# Reading mutations in a minibinder against a TRAPP subunit

The target is a trafficking protein particle complex (TRAPP) subunit from Trichinellida, or possibly one domain of it.

Target sequence: MDRSAPKEYYFLIVDRYDCLLYEQEFSAVQKHDPDASHLKQLIAHASLDVVDELSTQQSNMLMKQIDKFNEWTVSAFVLPSGVRFLMLHTCRNDDGIRNFFTEMYETFIKLSMNPFHRPRQPIKCSNFEKKVQLYGRKYLIS

Starting binder, 76 residues: MSPEARAIIERLEREAPAVLARMRAAFREFRRLFDQVQAGPPSPAERRALRRQFDIALALYQEHRALRAEINRRLN

The predicted pose of the binder on its target:
């Protein structure tokens, strides 16, 4: 099996107004290309129409592989508040992505119960960031 | 909060849905052009159209983010 392309994941949290609350890239190779970064953001946001349409048709929060752009596949997890988790991924890992989303949902709910948390602002909580790294290592990169 | 500050926030909140709608439309057109380019070897015109739409969508995304950030700043 030829492994010439790296496994990549790009996790986003987008609020009900389509504003980015959090983003984290998981990649074996780090690239500094602003256009590539912006492209992934645009792909994620372009798939929100598909996510939102599916949400009107079903009650399941997890939506596996709902969109595809070139090498990127999009999976989603829709919270009752209208907050959406998105994962752009270049490899199939439905179980890992499900587990990652589930753990991040619990983590996000706990963050939302914090009286100092500012909704609709980018997340700047070190404990949250530690959980993202922990679950990324546990379910995505391992 | 002063009546002037409240009036500004209310104006921004009235404007936000239109900017969001324009942003969403730009993302839909970007997706359409992106899929077209991926379906086969793109012509130079198709590459230019995709790049123009990328710029439009990015600018509207940044405009919407700035509008929401301004609203949130005034509320805090």

The target site includes a helical stretch where nonpolar L39, L42, I43 and A46 sit among H38, Q41 and H45, flanked by acidic D35 and D49. Target strands contribute D67 to F69, and its loops supply Y17 to L20, N70, R118 and R120.

All structures and binding effects here are computed, not measured. Each candidate mutates the best binder so far, called the working design. Residues belong to the binder unless assigned to the target.

## Candidate 1: R24Y and F54W

How does the R24Y, F54W variant bind compared with the starting design?

Result: It is predicted to bind more weakly. Helix 1 trades a positive charge for an aromatic ring, and a ring on helix 2 grows. Neither this variant nor the start can be placed reliably on the target, so contacts offer no explanation.

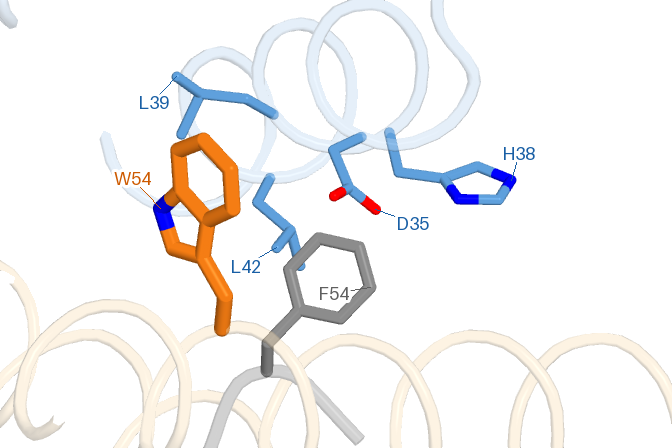
F54W beside target D35, H38, L39 and L42, with the old side chain gray, the new one orange and target residues blue. Each close-up shows one of several predicted models, with close polar atoms joined by dashes; the text goes by what most predictions agree on, which may be fewer bonds.

## Candidate 2: R24M

Does R24M make the binder stick better?

Result: No, predicted binding worsens. Methionine keeps a long, flexible chain on helix 1 but lacks arginine's charge. That charge may matter, though the binding geometry remains uncertain.

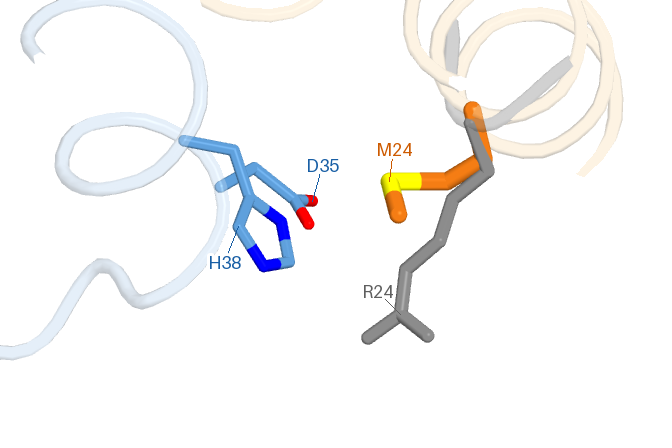
R24M near target D35 and H38, with the old binder overlaid on the new pose.

## Candidate 3: N72D

Up, down or flat: binding after N72D?

Result: Flat, by prediction. An amide on helix 2 becomes an acid of similar size, with no dependable pose to show its partners. The working design keeps N72.

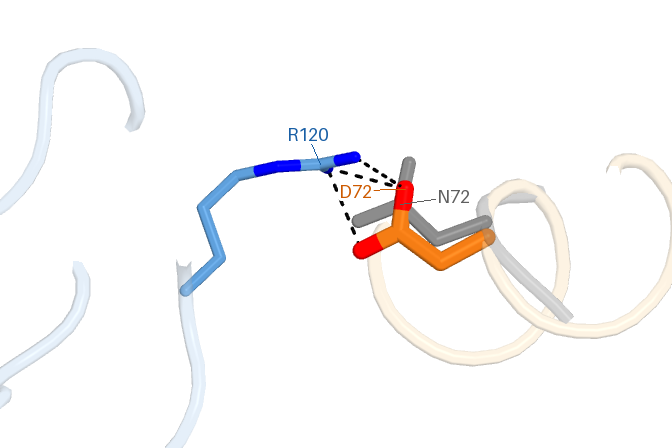
N72D near target R120, with the old binder overlaid on the new pose.

## Candidate 4: R24I

Is R24I beneficial, detrimental or neutral?

Result: Detrimental to predicted binding. Branched, nonpolar isoleucine falls short of arginine, as methionine does. This suggests that position 24 benefits from a charged tip, although no trustworthy contacts confirm it here.

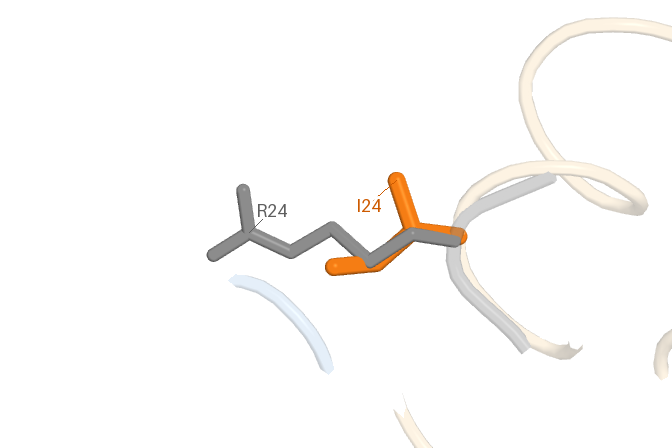
R24I, with the old binder overlaid on the new pose and no target residue near enough to draw.

## Candidate 5: R31Y and L58Q

Say we introduce R31Y and L58Q: gain, loss or no real change?

Result: A predicted loss. Helix 1 gives up a charge, and a nonpolar position on helix 2 turns polar. The pose is still unresolved, and the two effects cannot be separated.

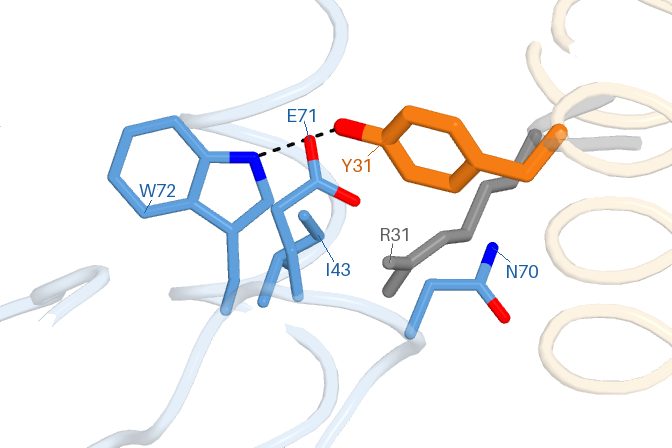
R31Y near target I43, N70, E71 and W72, with the old binder overlaid on the new pose.

## Candidate 6: A21V and H64R

How does the A21V, H64R variant compare with the working design?

Result: It is predicted to bind more tightly. A credible pose now emerges, in which R64 on helix 2 hydrogen-bonds to the backbone of target Y17, a natural role for a long donor side chain. V21 on helix 1 has no consistent target contact, but either mutation could be responsible. Both enter the working design.

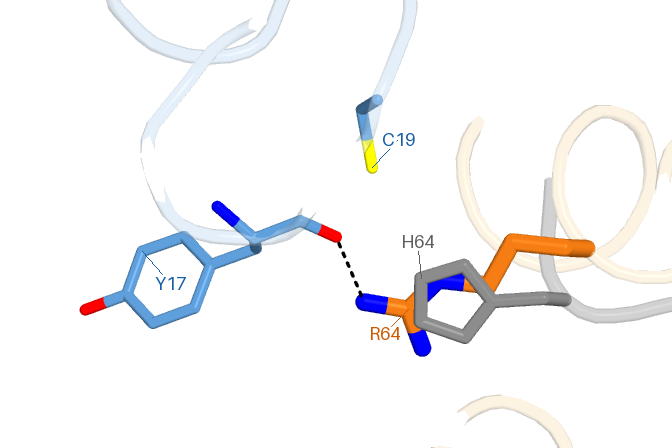
H64R beside target Y17 and C19.

## Candidate 7: F30R

Does F30R improve the binder's grip?

Result: No, predicted binding is far worse. F30 on helix 1 rests against target L39 and L42. Arginine probably suits these oily side chains poorly, since burying a charge is costly, and the variant has no reliable placement.

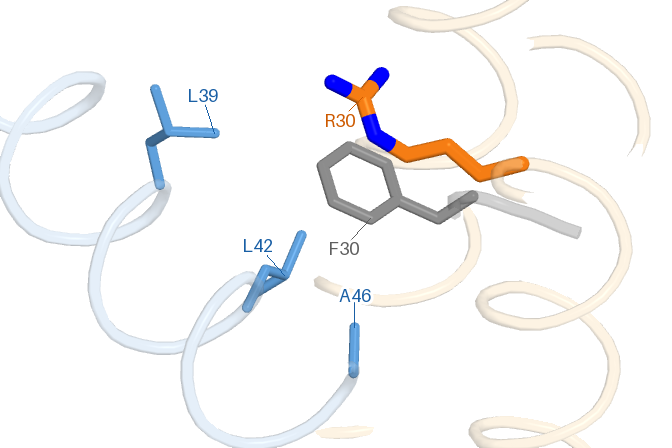
F30R overlaid on the earlier pose, near target L39, L42 and A46.

## Candidate 8: F34M

Does binding go up, go down or stay flat after F34M?

Result: Down, in the model. F34 on helix 1 lies against target F69 and N70, and with methionine the pose becomes uncertain. Nonpolar character alone seems insufficient, perhaps because a rigid ring fits the target's aromatic surface better.

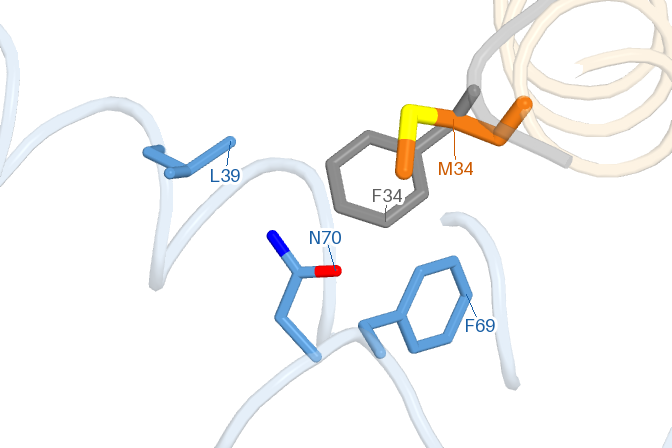
F34M overlaid on the earlier pose, near target L39, F69 and N70.

## Candidate 9: M23F

Which label fits M23F: beneficial, detrimental or neutral?

Result: Beneficial, with a large predicted gain. M23 on helix 1 touches target D18, whereas F23 settles against target L42, H45 and A46. Its flat ring plausibly covers this largely nonpolar patch well.

Neighbors shift too. F27 gains contact with target I43, F30 with target F69, and R24 with target D49. L20 leaves target D18, and R24 loses its salt bridges to target D18 and D52. M23F joins the working design.

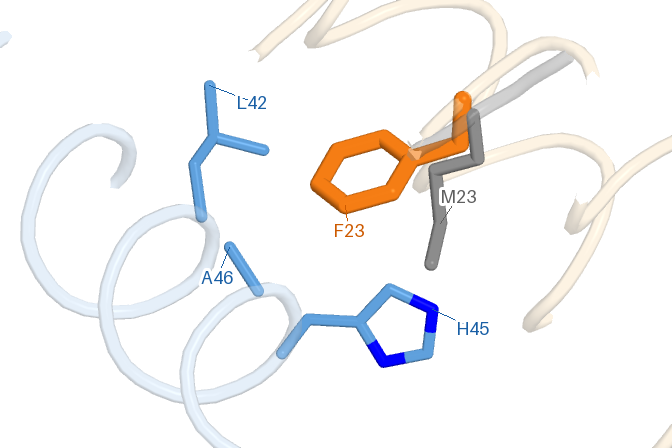
M23F near target L42, H45 and A46, with the old binder overlaid on the new pose.

## Candidate 10: E13W, F34I and I71D

Suppose we combine E13W, F34I and I71D: gain, loss or no real change?

Result: A large predicted loss, with no dependable pose. Neither E13 on helix 1 nor I71 on helix 2 steadily touches the target in the working design. Removing the F34 ring from target F69 and N70 is a plausible cause, though the other mutations may disturb the binder itself.

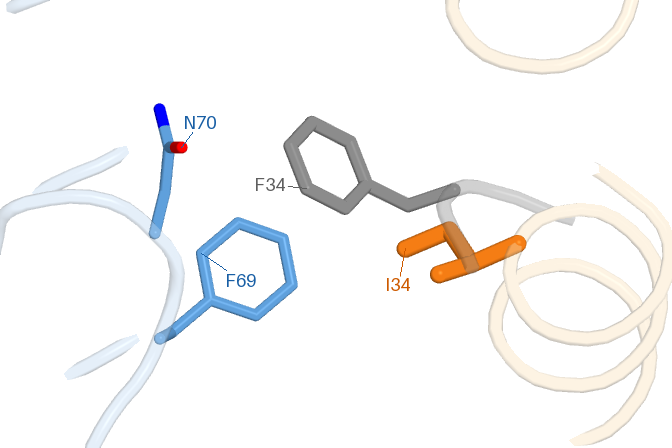
F34I overlaid on the earlier pose, near target F69 and N70.

## Candidate 11: F27R, R68M and N72R

How does binding compare after F27R, R68M and N72R?

Result: It is predicted to be far weaker. F27 on helix 1 covers target L42, I43 and A46. R27 instead forms salt bridges with target D18 and D49, lies against target H45 and A46, and hydrogen-bonds to that histidine's backbone. Meanwhile, R24 switches from target D49 to D18, and F23 loses target A46.

On helix 2, M68 still touches target C19 but loses the hydrogen bond to the target's Y17 backbone. R72 exchanges a backbone hydrogen bond at target R120 for contact with target Q121 and P122. The new salt bridges apparently cannot repay the combined losses.

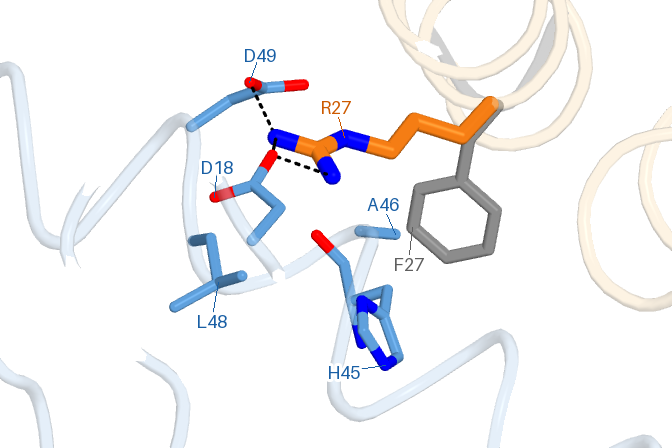
F27R near target D18, H45, A46 and D49, with the old binder overlaid on the new pose.

## Candidate 12: F23L, R31A and R68W

Do F23L, R31A and R68W make the binder stick better?

Result: No, computed binding is much worse. Leucine removes the ring facing target L42, H45 and A46. Alanine cannot reproduce R31's salt bridge to target D67 or hydrogen bond to the target's K68 backbone. Bulky tryptophan replaces the arginine that reaches target Y17. Any of these could hurt, and the new pose is too uncertain to interpret.

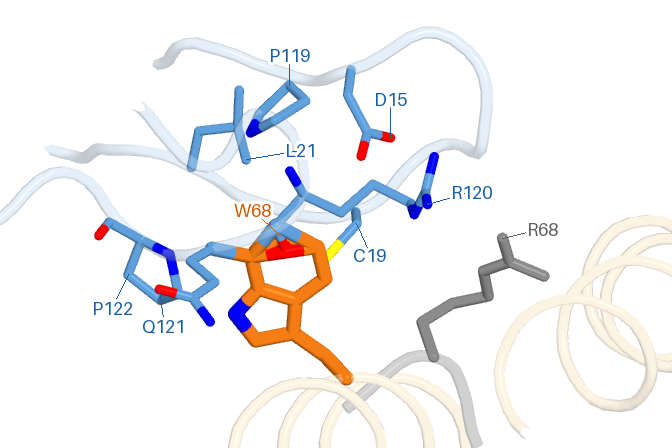
R68W among target residues including C19, L21, P119 and R120.

## Candidate 13: F23W, R51K and F54R

Up, down or flat with F23W, R51K and F54R?

Result: Sharply down, by prediction. W23 keeps the partners of F23, although R24 no longer rests on target D49, nor F27 on target I43. On helix 2, the salt bridge to target D35 passes from position 51 to R54, and F54's cover over target L39 and L42 disappears. Lost nonpolar contact may contribute, as may the larger ring at 23.

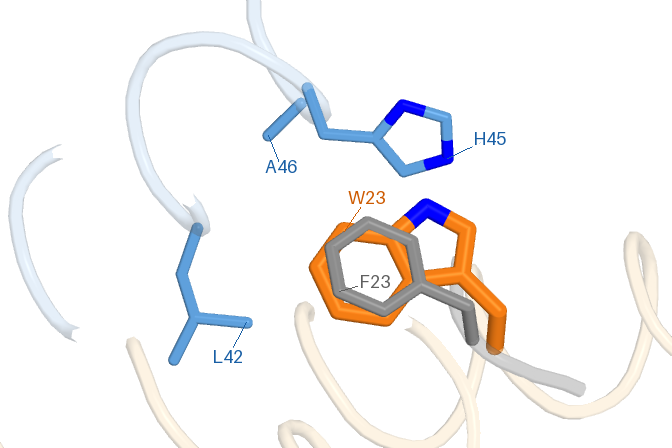
F23W beside target L42, H45 and A46.

## Candidate 14: F23M and F34H

Is F23M with F34H beneficial, detrimental or neutral?

Result: Strongly detrimental in the model, leaving no reliable pose. F23M reverses the favorable change of candidate 9. Histidine puts a smaller, more polar ring where F34 meets target F69 and N70, but its own effect is not isolated.

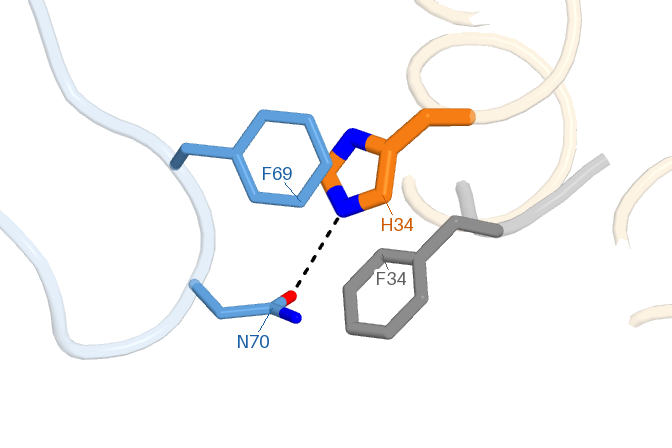
F34H beside target F69 and N70.

## Candidate 15: L58S, R68E and N72Y

Say helix 2 receives L58S, R68E and N72Y: gain, loss or no real change?

Result: A predicted loss. L58's packing against target H38 and L42 gives way to a serine hydrogen bond with that histidine. E68 touches target C19 and Y72 touches target R120 and Q121, but their predecessors' backbone hydrogen bonds to target Y17 and R120 vanish. R64 also loses its salt bridge to target D18. Merely touching these loops may be worth less than bonding to them.

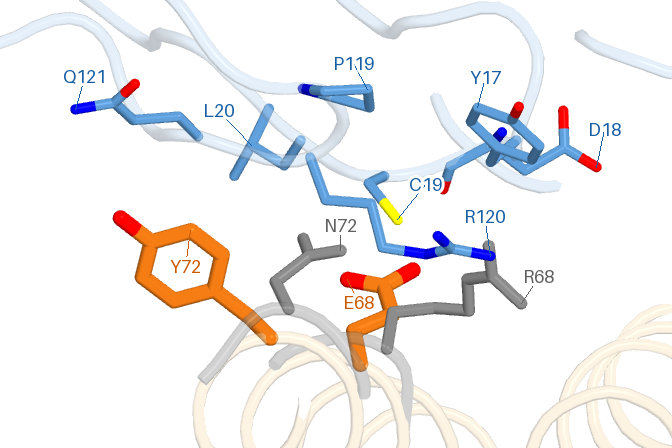
N72Y and R68E near target residues including Y17, C19, R120 and Q121.

## Candidate 16: F23T, F54G and R65Y

How does the F23T, F54G, R65Y variant bind relative to the working design?

Result: Far more weakly, by prediction, and in a different pose. T23 has no lasting target contact, and G54 only grazes target L42 and A46. Y65 on helix 2 loses arginine's faint contact with target L20, E23 and Q41. Stripping both rings from around target L42 probably matters, and glycine may also loosen helix 2.

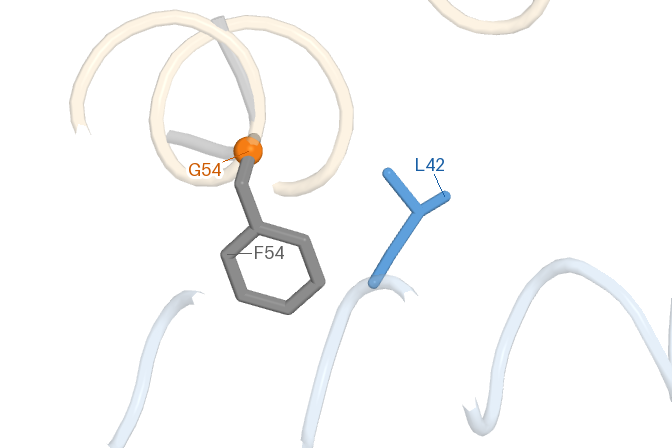
F54G near target L42, with the old binder overlaid on the new pose.

## Candidate 17: A5E, P42S and R64H

Do A5E, P42S and R64H help the binder hold on?

Result: Yes, predicted binding improves. R64's hydrogen bond to the target's Y17 backbone and salt bridge to target D18 give way to H64 resting against target H45. Positions 5 in helix 1 and 42 in the loop have no steady target contact before or after.

Ring contact may help, or the other mutations may act through the binder's fold. As in candidate 6, position 64 is not tested alone. The working design takes all three mutations.

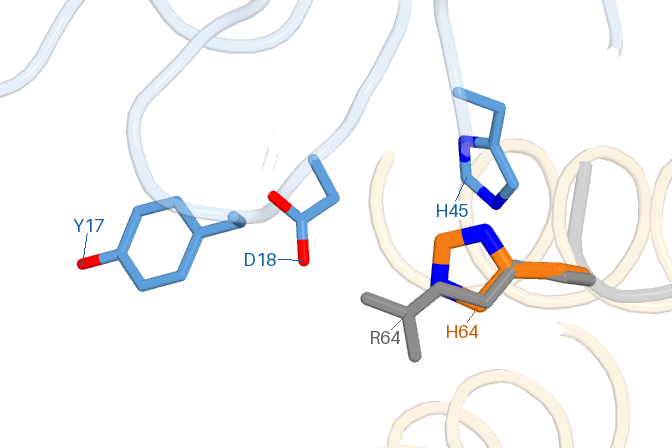
R64H beside target Y17, D18 and H45.

## Candidate 18: F23S

Up, down or flat: binding after F23S?

Result: Down, as computed. Small, polar serine only brushes target L42, where phenylalanine also covers target H45 and A46. L58 loses target L42 and H64 loses target H45, while L20 and R24 pick up target D18. The ring thus seems to support its neighbors' contacts as well as its own.

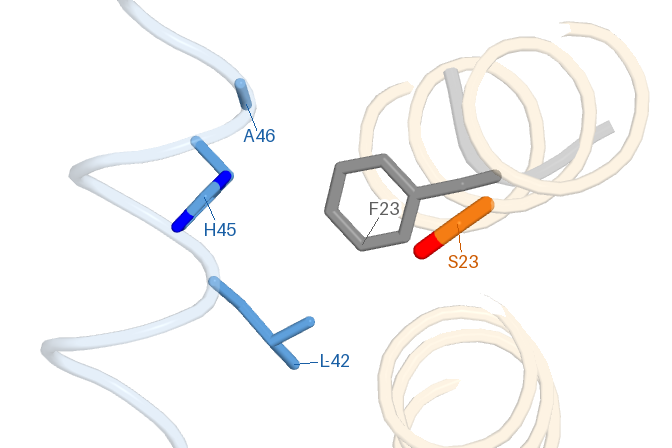
F23S beside target L42, H45 and A46.

## The final design

Candidate 17 is the best overall, with a confidently modelled interface and far better predicted binding than the start. It carries A5E, A21V, M23F and P42S, with position 64 back to histidine.

Final sequence: MSPEERAIIERLEREAPAVLVRFRAAFREFRRLFDQVQAGPSSPAERRALRRQFDIALALYQEHRALRAEINRRLN

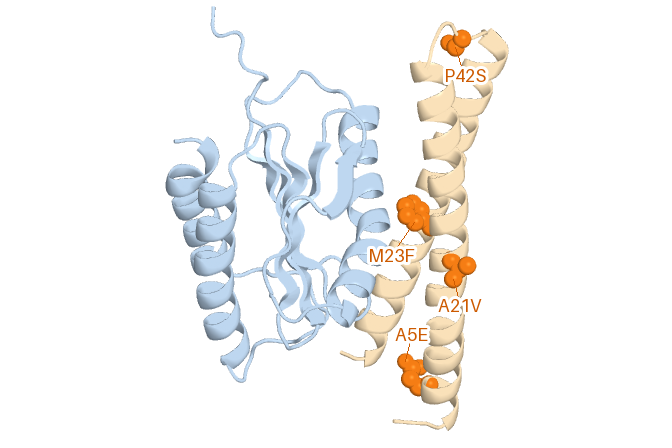
The final complex, with the target pale blue, the binder pale orange and side chains that differ from the start as orange spheres.

## What this target wants

The predictions favor an aromatic face on helix 1: F23 over target L42, H45 and A46, F27 over target L42, I43 and A46, F30 against target L39 and F69, and F34 against target F69 and N70. Single mutations support phenylalanine at 23, 30 and 34. On helix 2, F54, L58 and Y61 add bulky cover around target L42. Evidence for 27, 54 and 58 comes only from combined mutations, and Y61 is untested.

Around this core, the favored design has charged and polar side chains. R24, R31 and R51 pair with target D49, D67 and D35 respectively, and E13 with target R120. R68 and N72 hydrogen-bond to the target backbone at Y17 and R120.

The predictions argue against charged or very small residues in the aromatic core, nonpolar replacements for R24, and combinations that surrender nonpolar packing for new salt bridges.